# Mutations at the interface of a nanobody with a DUF7793 protein

The target was a DUF7793 domain-containing protein from Flavobacteriaceae.

Target sequence: MKKSFENSYATYSLVNNILCVSYKKGQLITLPAAKKIVSDRLRLQDHISLPVLCNISDFQYANYAARNYLAHTGSLLTQAVAIVCADIEQQSMSTYFIDVCVPSVPTRVFLDEPSAFQFLHNYKKVRL

Starting nanobody, numbered sequentially along the chain: QVKLQQSGGGLVQPGGSLRLSCAASESIFSFDAMGWYRQAPGNQRELVATIVGKDKTLYADSVKGRFTISRDNAKNTVYLQMNNLEPGDTAVYYCNLEERLGGGRSREYWGQGTQVTVSS

Computed backbone of the complex, before any changes:
């Protein structure tokens, strides 16, 4: 199994059994793009559920249809999600996203990767 | 509740220009995103330009450098200036506004559509 993968929208890497997804700059994310992002993640996971770190530092925009898709189908095979933001504006937007979409798995927003990895580490050890 | 009235389409030769307008029945100052989509027959509707938040404008690669989105808050109107039009730009164009409803929810409003045809 490859430890990394890339498509037009994102890069994917597996770091200590945490799946890291980093969104690329300059993309307008609509429903077809959201579907590709999720389908490539699921293919890389090969039926294995993992904690996921989503780095949105370079993220520009997703319309409502895409955001809704990512919040629901985008949670498949995730044990928990950490969203890493570049700034307080992205943090505020991500917090509102969680409030609206009510992701089906534990989801938290962070301003740095070390804090995000610490949160996700708790989900690597316990399966219920 | 919010009504969107579009105008400004039509038939134009390749290389020509058109300006589309989308007038809202209420203030547009507080909307999260204001954008233009287009749909050609047999294709999915695609986002071509959007204003996000206060001032961030974003464009699809196929229209960058040729299209300019703007707004006039005093007239509650969003514009799409289309320059150097190509036959591939032929489509029905729709304006879209996203209204934040609180608690992170959004409501979308769509204009009625306006035809743009680019042919020699």
């Amino acid at each position: 199994m490859k430890k990394s993968f890339e498509n037009s929208y994102a890069t994917y890497s597996l770091v200590n059994n945490i799946l890291c997804v980093s969104y690329k700059k300059g993309q307008l994310i609509t429903l077809p793009a959201a579907k590709k992002i999720v389908s490539d993640r699921l293919r890389l996971q090969d039926h294995i559920s993992l904690p996921v770190l989503c780095n949105i530092s370079d993220f520009q925009y997703a319309n409502y249809a895409a955001r809704n898709y990512l919040a629901h189908t985008g949670s498949l095979l995730t044990q928990a999600v950490a969203i890493v933001c570049a700034d307080i504006e992205q943090q505020s937007m991500s917090t509102y996203f969680i409030d609206v979409c009510v992701p089906s798995v534990p989801t938290r927003v962070f301003l740095d990767e070390p804090s995000a990895f610490q949160f996700l580490h708790n989900y690597k050890k316990v399966r219920l | 509740q919010v009504k969107l009235q579009q105008s400004g389409g039509g038939l134009v030769q390749p290389g020509g220009s058109l300006r589309l307008s989308c007038a809202a029945s209420e203030s547009i100052f507080s909307f999260d995103a204001m954008g233009w989509y287009r749909q050609a027959p047999g294709n999915q509707r695609e986002l071509v330009a959007t204003i996000v938040g206060k001032d961030k404008t974003l464009y699809a690669d196929s229209v960058k450098g040729r299209f300019t989105i703007s707004r006039d808050n005093a007239k509650n109107t969003v514009y799409l200036q289309m320059n150097n039009l190509e036959p591939g730009d032929t489509a029905v164009y729709y304006c879209n506004l996203e209204e934040r409803l609180g608690g992170g929810r959004s409501r979308e409003y769509w204009g009625q559509g306006t035809q743009v045809t680019v042919s020699s």

Every structure and every effect on binding described here was predicted by computation, and none was measured.

## CDR1 and CDR2 near target Tyr61

Design 1 combined V52L in CDR2 with R105E in CDR3. Binder Val52 had rested against target Tyr61, while binder Arg105 only grazed target Val100. Predicted binding was essentially unchanged, and the starting nanobody remained the parent sequence. The variant could not be placed on the target with confidence, so neither mutation could be interpreted structurally.

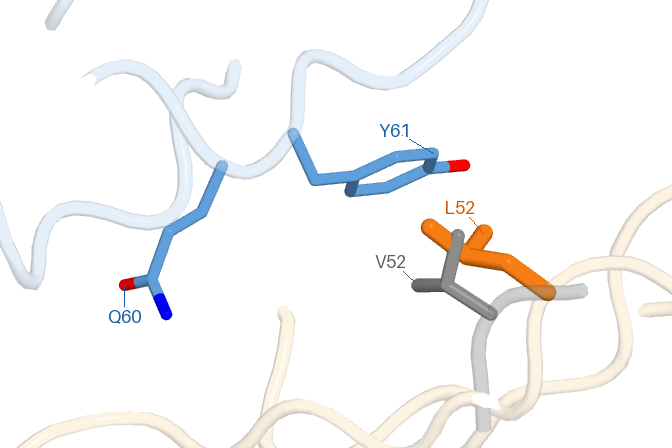
V52L near target Gln60 and Tyr61, with the old side chain in gray, the new one in orange and target residues in blue. Here and below, any dashes link polar atoms that lie close in one sampled model; the text counts only contacts that most of the models share.

Design 2 introduced A33K in CDR1, where alanine had made marginal contact with target Tyr61. The mutation was predicted to be damaging and was dropped. No reliable binding mode emerged, although a long, charged lysine may be hard to accommodate so close to the aromatic ring.

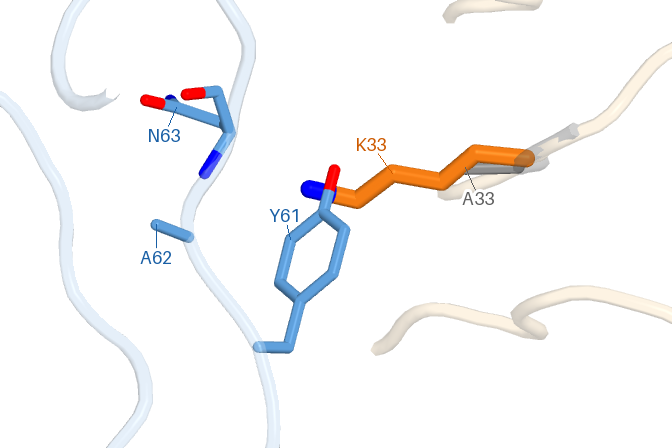
A33K overlaid on the parent's pose, with target Tyr61, Ala62 and Asn63.

Design 3 changed the neighboring position with D32Y, replacing an aspartate that had no consistent contact with the target. Predicted binding improved, and this became the parent sequence. Binder Tyr32 lightly touched target Arg67 and Met93. A large ring could plausibly cover surface beyond the reach of aspartate, but such faint contacts explained the gain only in part.

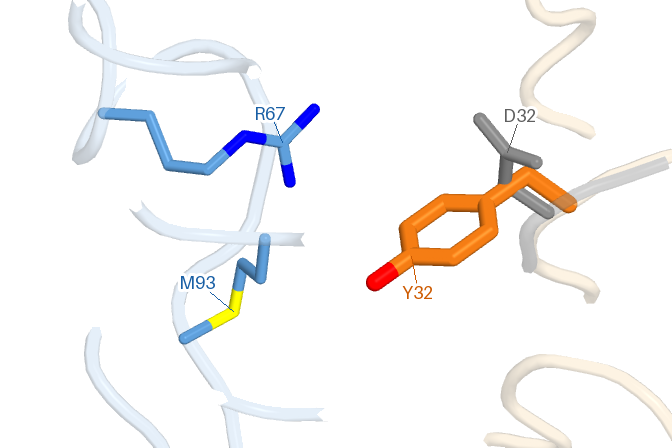
D32Y with target Arg67 and Met93.

## CDR3 near target Tyr64, Arg67 and Val100

In design 4, E98Q altered a binder glutamate that lay against target Tyr64 and formed a salt bridge with target Arg67. Predicted binding was sharply reduced, and Glu98 was retained. The variant had no dependable pose. Glutamine is nearly the same size as glutamate but is neutral, so loss of the charge pairing was the likely cause.

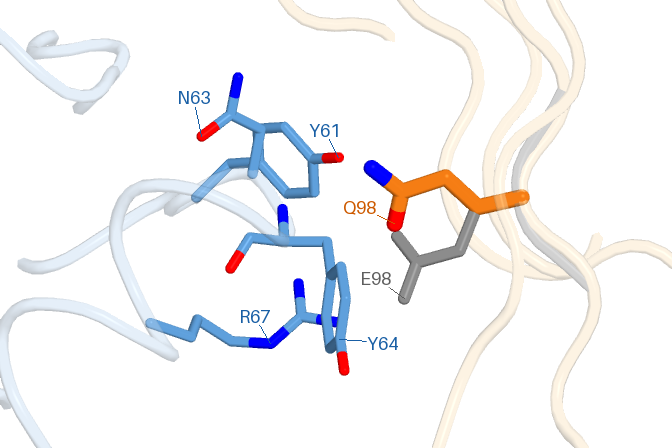
E98Q overlaid on the parent's pose, with target Tyr61, Asn63, Tyr64 and Arg67.

Design 5 carried R105Y, at a binder arginine that brushed target Tyr96 and Val100. This mutation was predicted to be tolerated, with no clear benefit, and was not adopted. The tyrosine made similarly slight contact with target Tyr64 and Val100, suggesting that neither side chain contributed much.

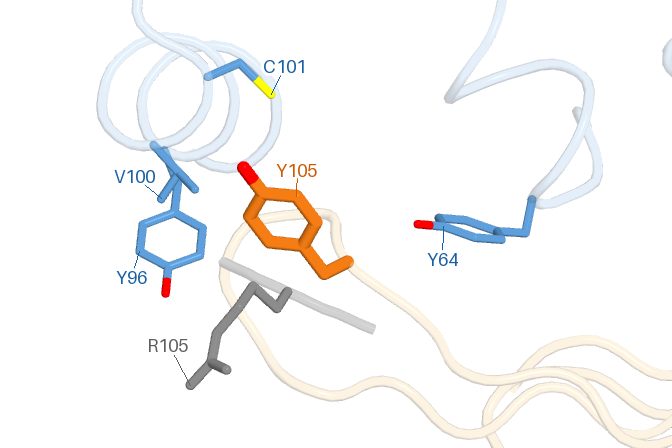
R105Y with target Tyr64, Tyr96, Val100 and Cys101.

Design 6 introduced G104D at a binder glycine in glancing contact with target Val100. Predicted binding was reduced, and the glycine stayed. Without a confident pose, the cause was uncertain. Aspartate could restrict a loop conformation that glycine permits, or bring negative charge too close to target Asp99.

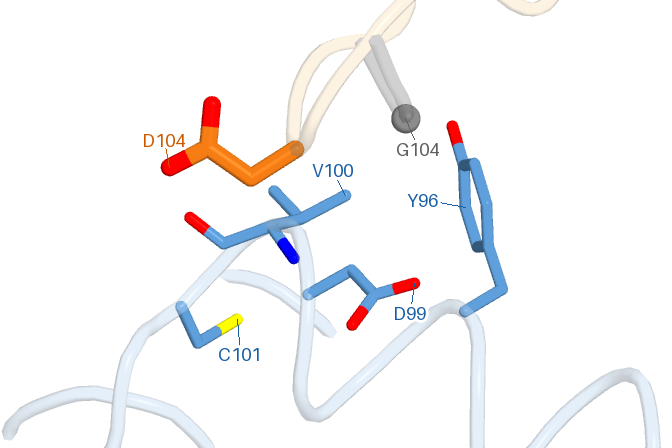
G104D overlaid on the parent's pose, with target Tyr96, Asp99, Val100 and Cys101.

Design 7 returned to binder Arg105, at the fringe of target Tyr96 and Val100, with R105L. Predicted binding was about the same, leaving the parent sequence in place. The leucine only skimmed target Tyr64. The similar results for charged, aromatic and aliphatic residues pointed to a peripheral position.

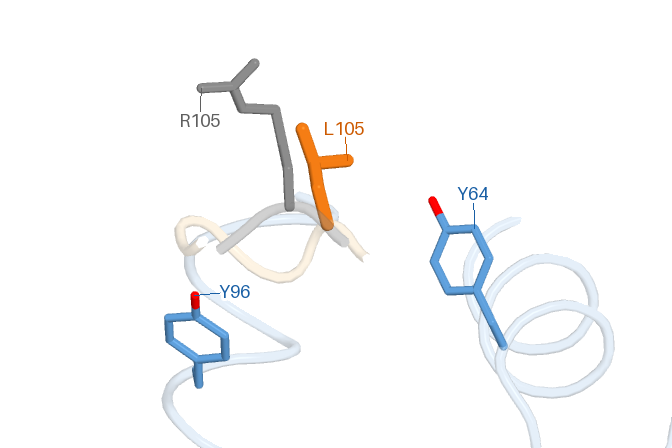
R105L with target Tyr64 and Tyr96.

In design 8, S106A removed the hydroxyl from a binder serine that sat against target Tyr64. The mutation was predicted to be strongly advantageous and was carried forward. Ala106 contacted target Val100, and binder Glu98 gained both packing and a hydrogen bond with target Tyr96. In CDR2, binder Lys56 formed a salt bridge with target Glu89. A small nonpolar side chain probably suited this hydrophobic patch better than a hydroxyl did, allowing the binder to settle more closely.

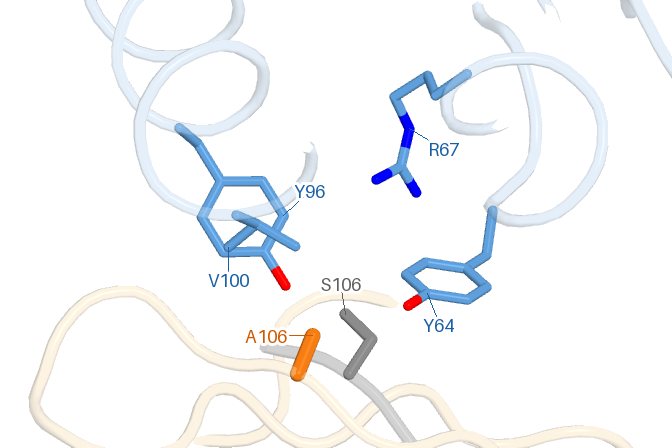
S106A with target Tyr64, Arg67, Tyr96 and Val100.

## The three loops near target Gln60, Glu89 and Tyr96

Design 9 applied Y32G to the binder tyrosine, which in the new parent sequence lay against target Tyr96. A large reduction in binding was predicted, and the mutation was discarded. Glycine made no lasting target contact, and binder Glu98 also lost its hydrogen bond and packing with Tyr96. The Tyr32 ring therefore appeared to support the neighboring CDR3 interaction as well as its own.

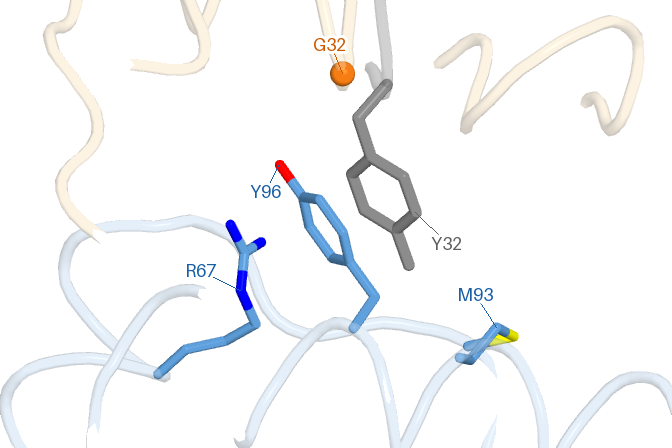
Y32G with target Arg67, Met93 and Tyr96.

Design 10 reversed a charge with K56D, at the binder lysine that packed against target Glu89 and formed a salt bridge with it. This was predicted to be damaging, so Lys56 was kept. The aspartate lay close to Glu89, probably replacing an attraction with repulsion between two carboxylates.

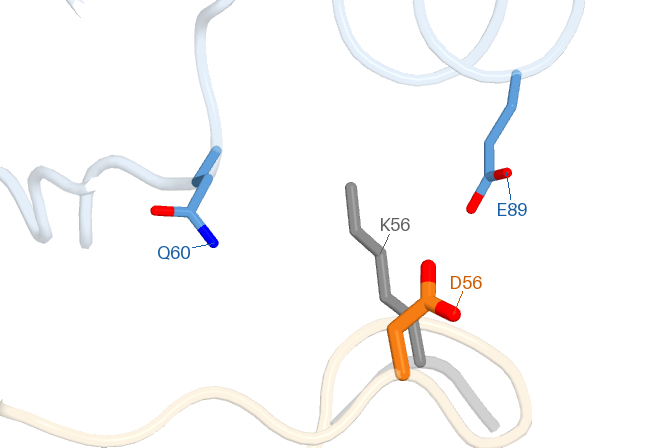
K56D with target Gln60 and Glu89.

Design 11 paired L58F in CDR2 with G103P in CDR3. Binder Leu58 had contacted target Leu28, Gln60 and Tyr61, whereas binder Gly103 had no stable target contact. Together the mutations improved predicted binding, and both entered the parent sequence. Phe58 kept the Gln60 and Tyr61 contacts and reached target Met93 in place of Leu28, while Pro103 just touched target Asp99. Binder Arg100 gained packing against target Val100, and binder Gly104 formed a backbone-to-backbone hydrogen bond with Asp99, although the salt bridge from Lys56 to Glu89 disappeared. The larger ring may have filled space better and proline may have stiffened the loop, but their contributions could not be separated.

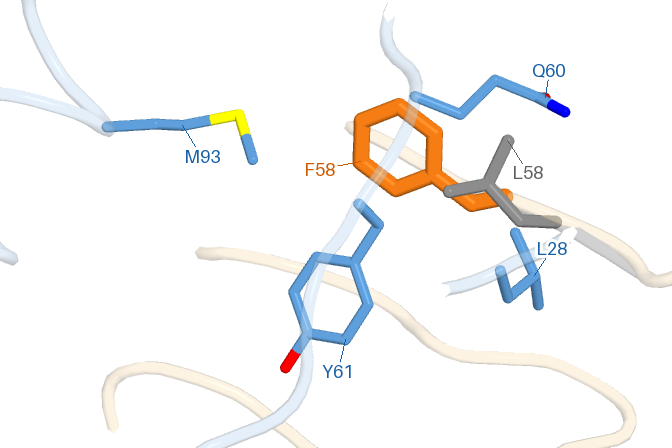
L58F with target Leu28, Gln60, Tyr61 and Met93.

Design 12 repeated Y32G in this background, where binder Tyr32 still rested on target Tyr96. The mutation was again predicted to be severely damaging and was not kept. Glycine had no steady contact, binder Glu98 lost its interactions with Tyr96, and the backbone bond from binder Gly104 to target Asp99 was lost. New contacts appeared between binder Gln44 and target Pro32, and from the backbones of binder Tyr59 and Asp61 to target Gln60 and Gly26, respectively. These evidently did not compensate for the losses around Tyr96.

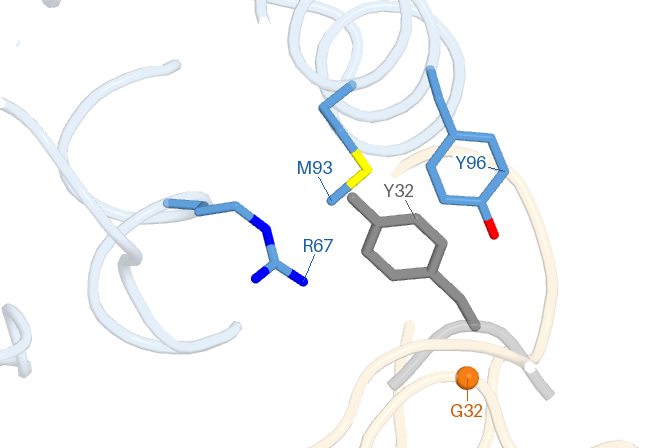
Y32G in the Phe58 and Pro103 background, with target Arg67, Met93 and Tyr96.

## The helical surface around target Tyr64 and Tyr96

Design 13 shortened binder Glu98 with E98D. The glutamate had packed against target Tyr64 and Tyr96, hydrogen-bonded to Tyr96 and paired with target Arg67. Predicted binding was greatly reduced, and the parent sequence stood. Aspartate kept the salt bridge and Tyr64 packing and formed hydrogen bonds to target Tyr61 and the Tyr64 backbone, but it no longer engaged Tyr96, and the pose shifted. Binder Tyr32 moved from Tyr96 to target Tyr61, Arg67 and Met93, while binder Phe58 lost Tyr61 and Met93. Taken with E98Q, this suggested that the position needed both the charge and the length of glutamate.

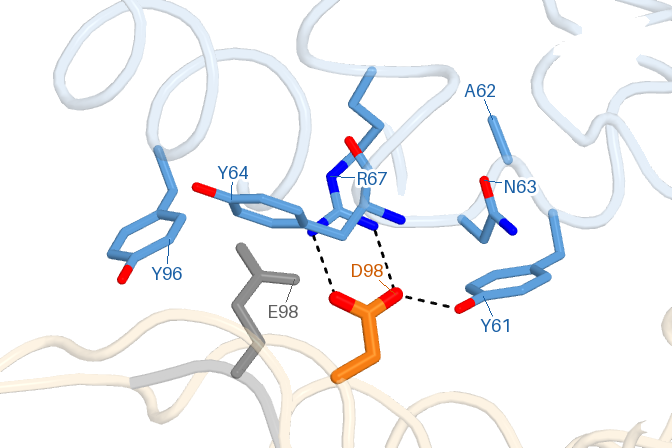
E98D with target Tyr61, Tyr64, Arg67 and Tyr96.

In design 14, A106Y enlarged the binder alanine, which now sat against target Tyr64. It was predicted to be highly damaging, and alanine was retained. The tyrosine also contacted Tyr64, so the contacts alone did not account for the loss. Given the advantage of alanine over serine as well, the site probably favored a side chain that was both small and nonpolar.

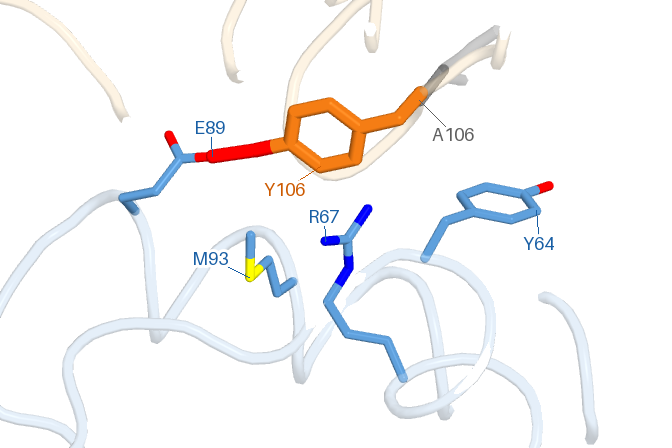
A106Y, with the parent overlaid on the variant's pose, beside target Tyr64, Arg67, Glu89 and Met93.

Design 15 replaced the binder ring that lay on target Tyr96 through Y32I. Predicted binding was markedly reduced, and Tyr32 stayed. Isoleucine still touched Tyr96, but binder Glu98 no longer packed against that residue, and binder Phe58 lost target Met93. A new contact from binder Val52 to Met93 and a restored salt bridge from binder Lys56 to target Glu89 did not offset this. Hydrophobicity alone thus seemed insufficient, with the flat tyrosine ring probably fitting better than a branched chain.

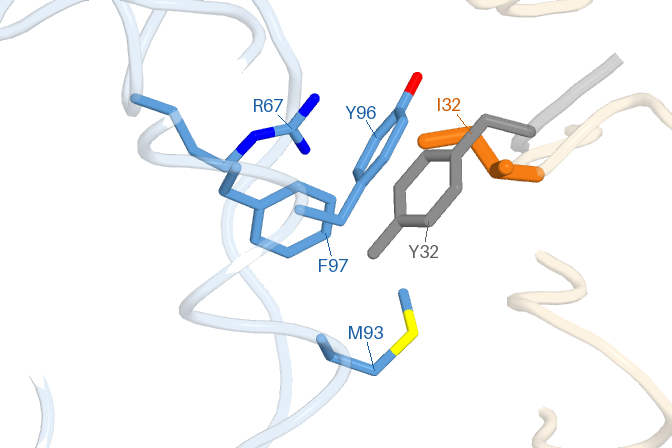
Y32I with target Arg67, Met93, Tyr96 and Phe97.

## CDR2 and CDR3 near target Tyr61 and Val100

Design 16 introduced F58T at the binder phenylalanine spanning target Gln60, Tyr61 and Met93. The mutation was predicted to be damaging and was set aside. Threonine contacted target Leu28 and Gln60 but neither Tyr61 nor Met93. Binder Ala33 gained packing against Tyr61, and binder Arg100 formed a salt bridge with target Asp99. The net loss supported a large hydrophobic residue at position 58, without showing whether phenylalanine itself was better than leucine.

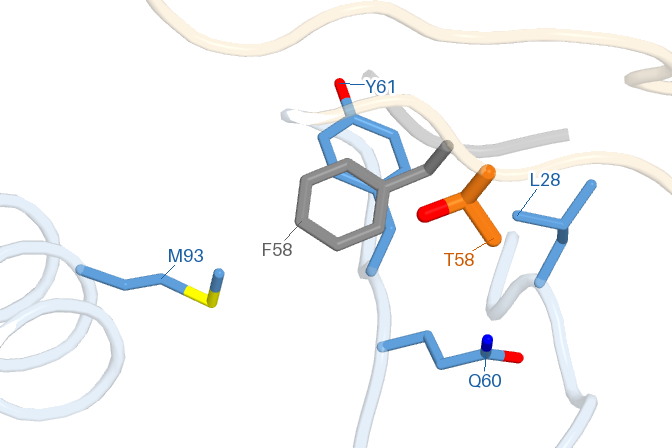
F58T with target Leu28, Gln60, Tyr61 and Met93.

Design 17 carried V52Y, at the binder valine resting against target Tyr61. Predicted binding was substantially reduced, so valine was kept. The tyrosine packed against target Gln60 and Tyr61 and hydrogen-bonded to the Gln60 backbone. Binder Lys56 gained packing with target Glu89, and binder Arg100 paired with target Asp99. However, binder Phe58 exchanged Tyr61 and Met93 for target Leu28, and framework Leu47 lost target Thr30. The bulky ring probably displaced its neighbors at a cost greater than the value of the new contacts.

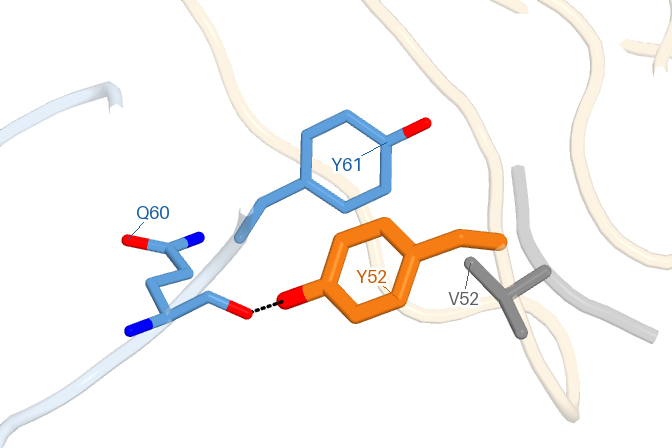
V52Y with target Gln60 and Tyr61.

In design 18, R100L replaced the binder arginine that lay across target Tyr96 and Val100. This was predicted to be very damaging and was not adopted. Leucine contacted the same residues, and binder Lys56 regained its packing and salt bridge with target Glu89, but binder Glu98 lost its packing against Tyr96. These changes did not fully explain the size of the effect. The long arginine may have helped organize CDR3, or its charge may have complemented nearby target Asp99.

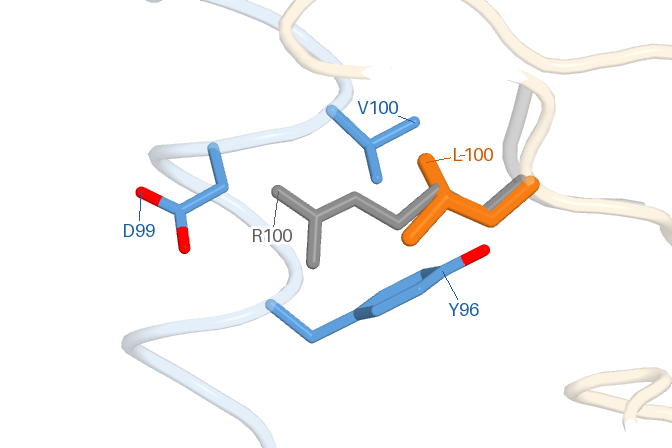
R100L with target Tyr96, Asp99 and Val100.

## The resulting interface

Design 11 was the best overall and carried D32Y, L58F, G103P and S106A. Its predicted binding was greatly improved over the starting nanobody, and its interface was modelled with confidence.

Final sequence: QVKLQQSGGGLVQPGGSLRLSCAASESIFSFYAMGWYRQAPGNQRELVATIVGKDKTFYADSVKGRFTISRDNAKNTVYLQMNNLEPGDTAVYYCNLEERLGPGRAREYWGQGTQVTVSS

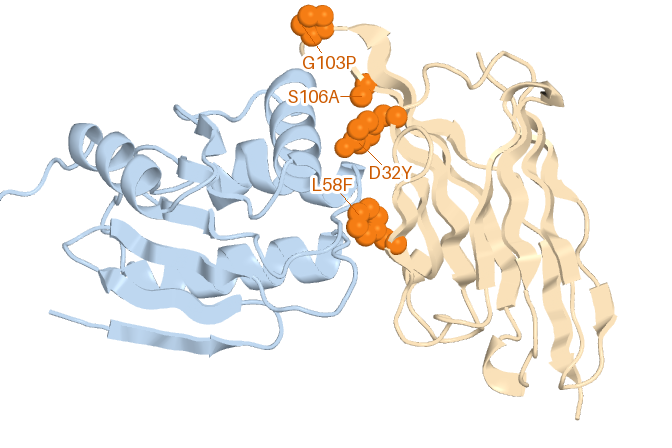
The final complex, with the target in pale blue, the binder in pale orange and side chains that differ from the start as orange spheres.

The predictions favored a binder that engaged target Tyr64, Arg67 and Tyr96 together. Glutamate at binder position 98 linked all three, and neither a neutral nor a shorter analogue could replace it. Around it, the preferred binder residues were an aromatic tyrosine at 32 against target Tyr96, a long, positive arginine at 100 across target Tyr96 and Val100, and a small, nonpolar alanine at 106 beside target Tyr64, which binder Glu108 also contacted. Binder Gly104, next to Pro103, supplied a backbone hydrogen bond to target Asp99, while position 105 accepted varied side chains.

A second patch centered on target Tyr61, which was covered by binder Leu47, Thr50, Val52 and Phe58, with framework Tyr37 hydrogen-bonded to target Asn63 nearby. Here the predictions favored a modestly sized aliphatic residue at 52 and a large hydrophobic one at 58 that could also reach target Met93.

The predictions argued against tyrosine at binder positions 52 and 106, lysine at 33, and aspartate at 56 or 104, near target Glu89 and Asp99. Extra salt bridges and hydrogen bonds at the margins did not rescue designs that disturbed the packing around target Tyr61 or Tyr96.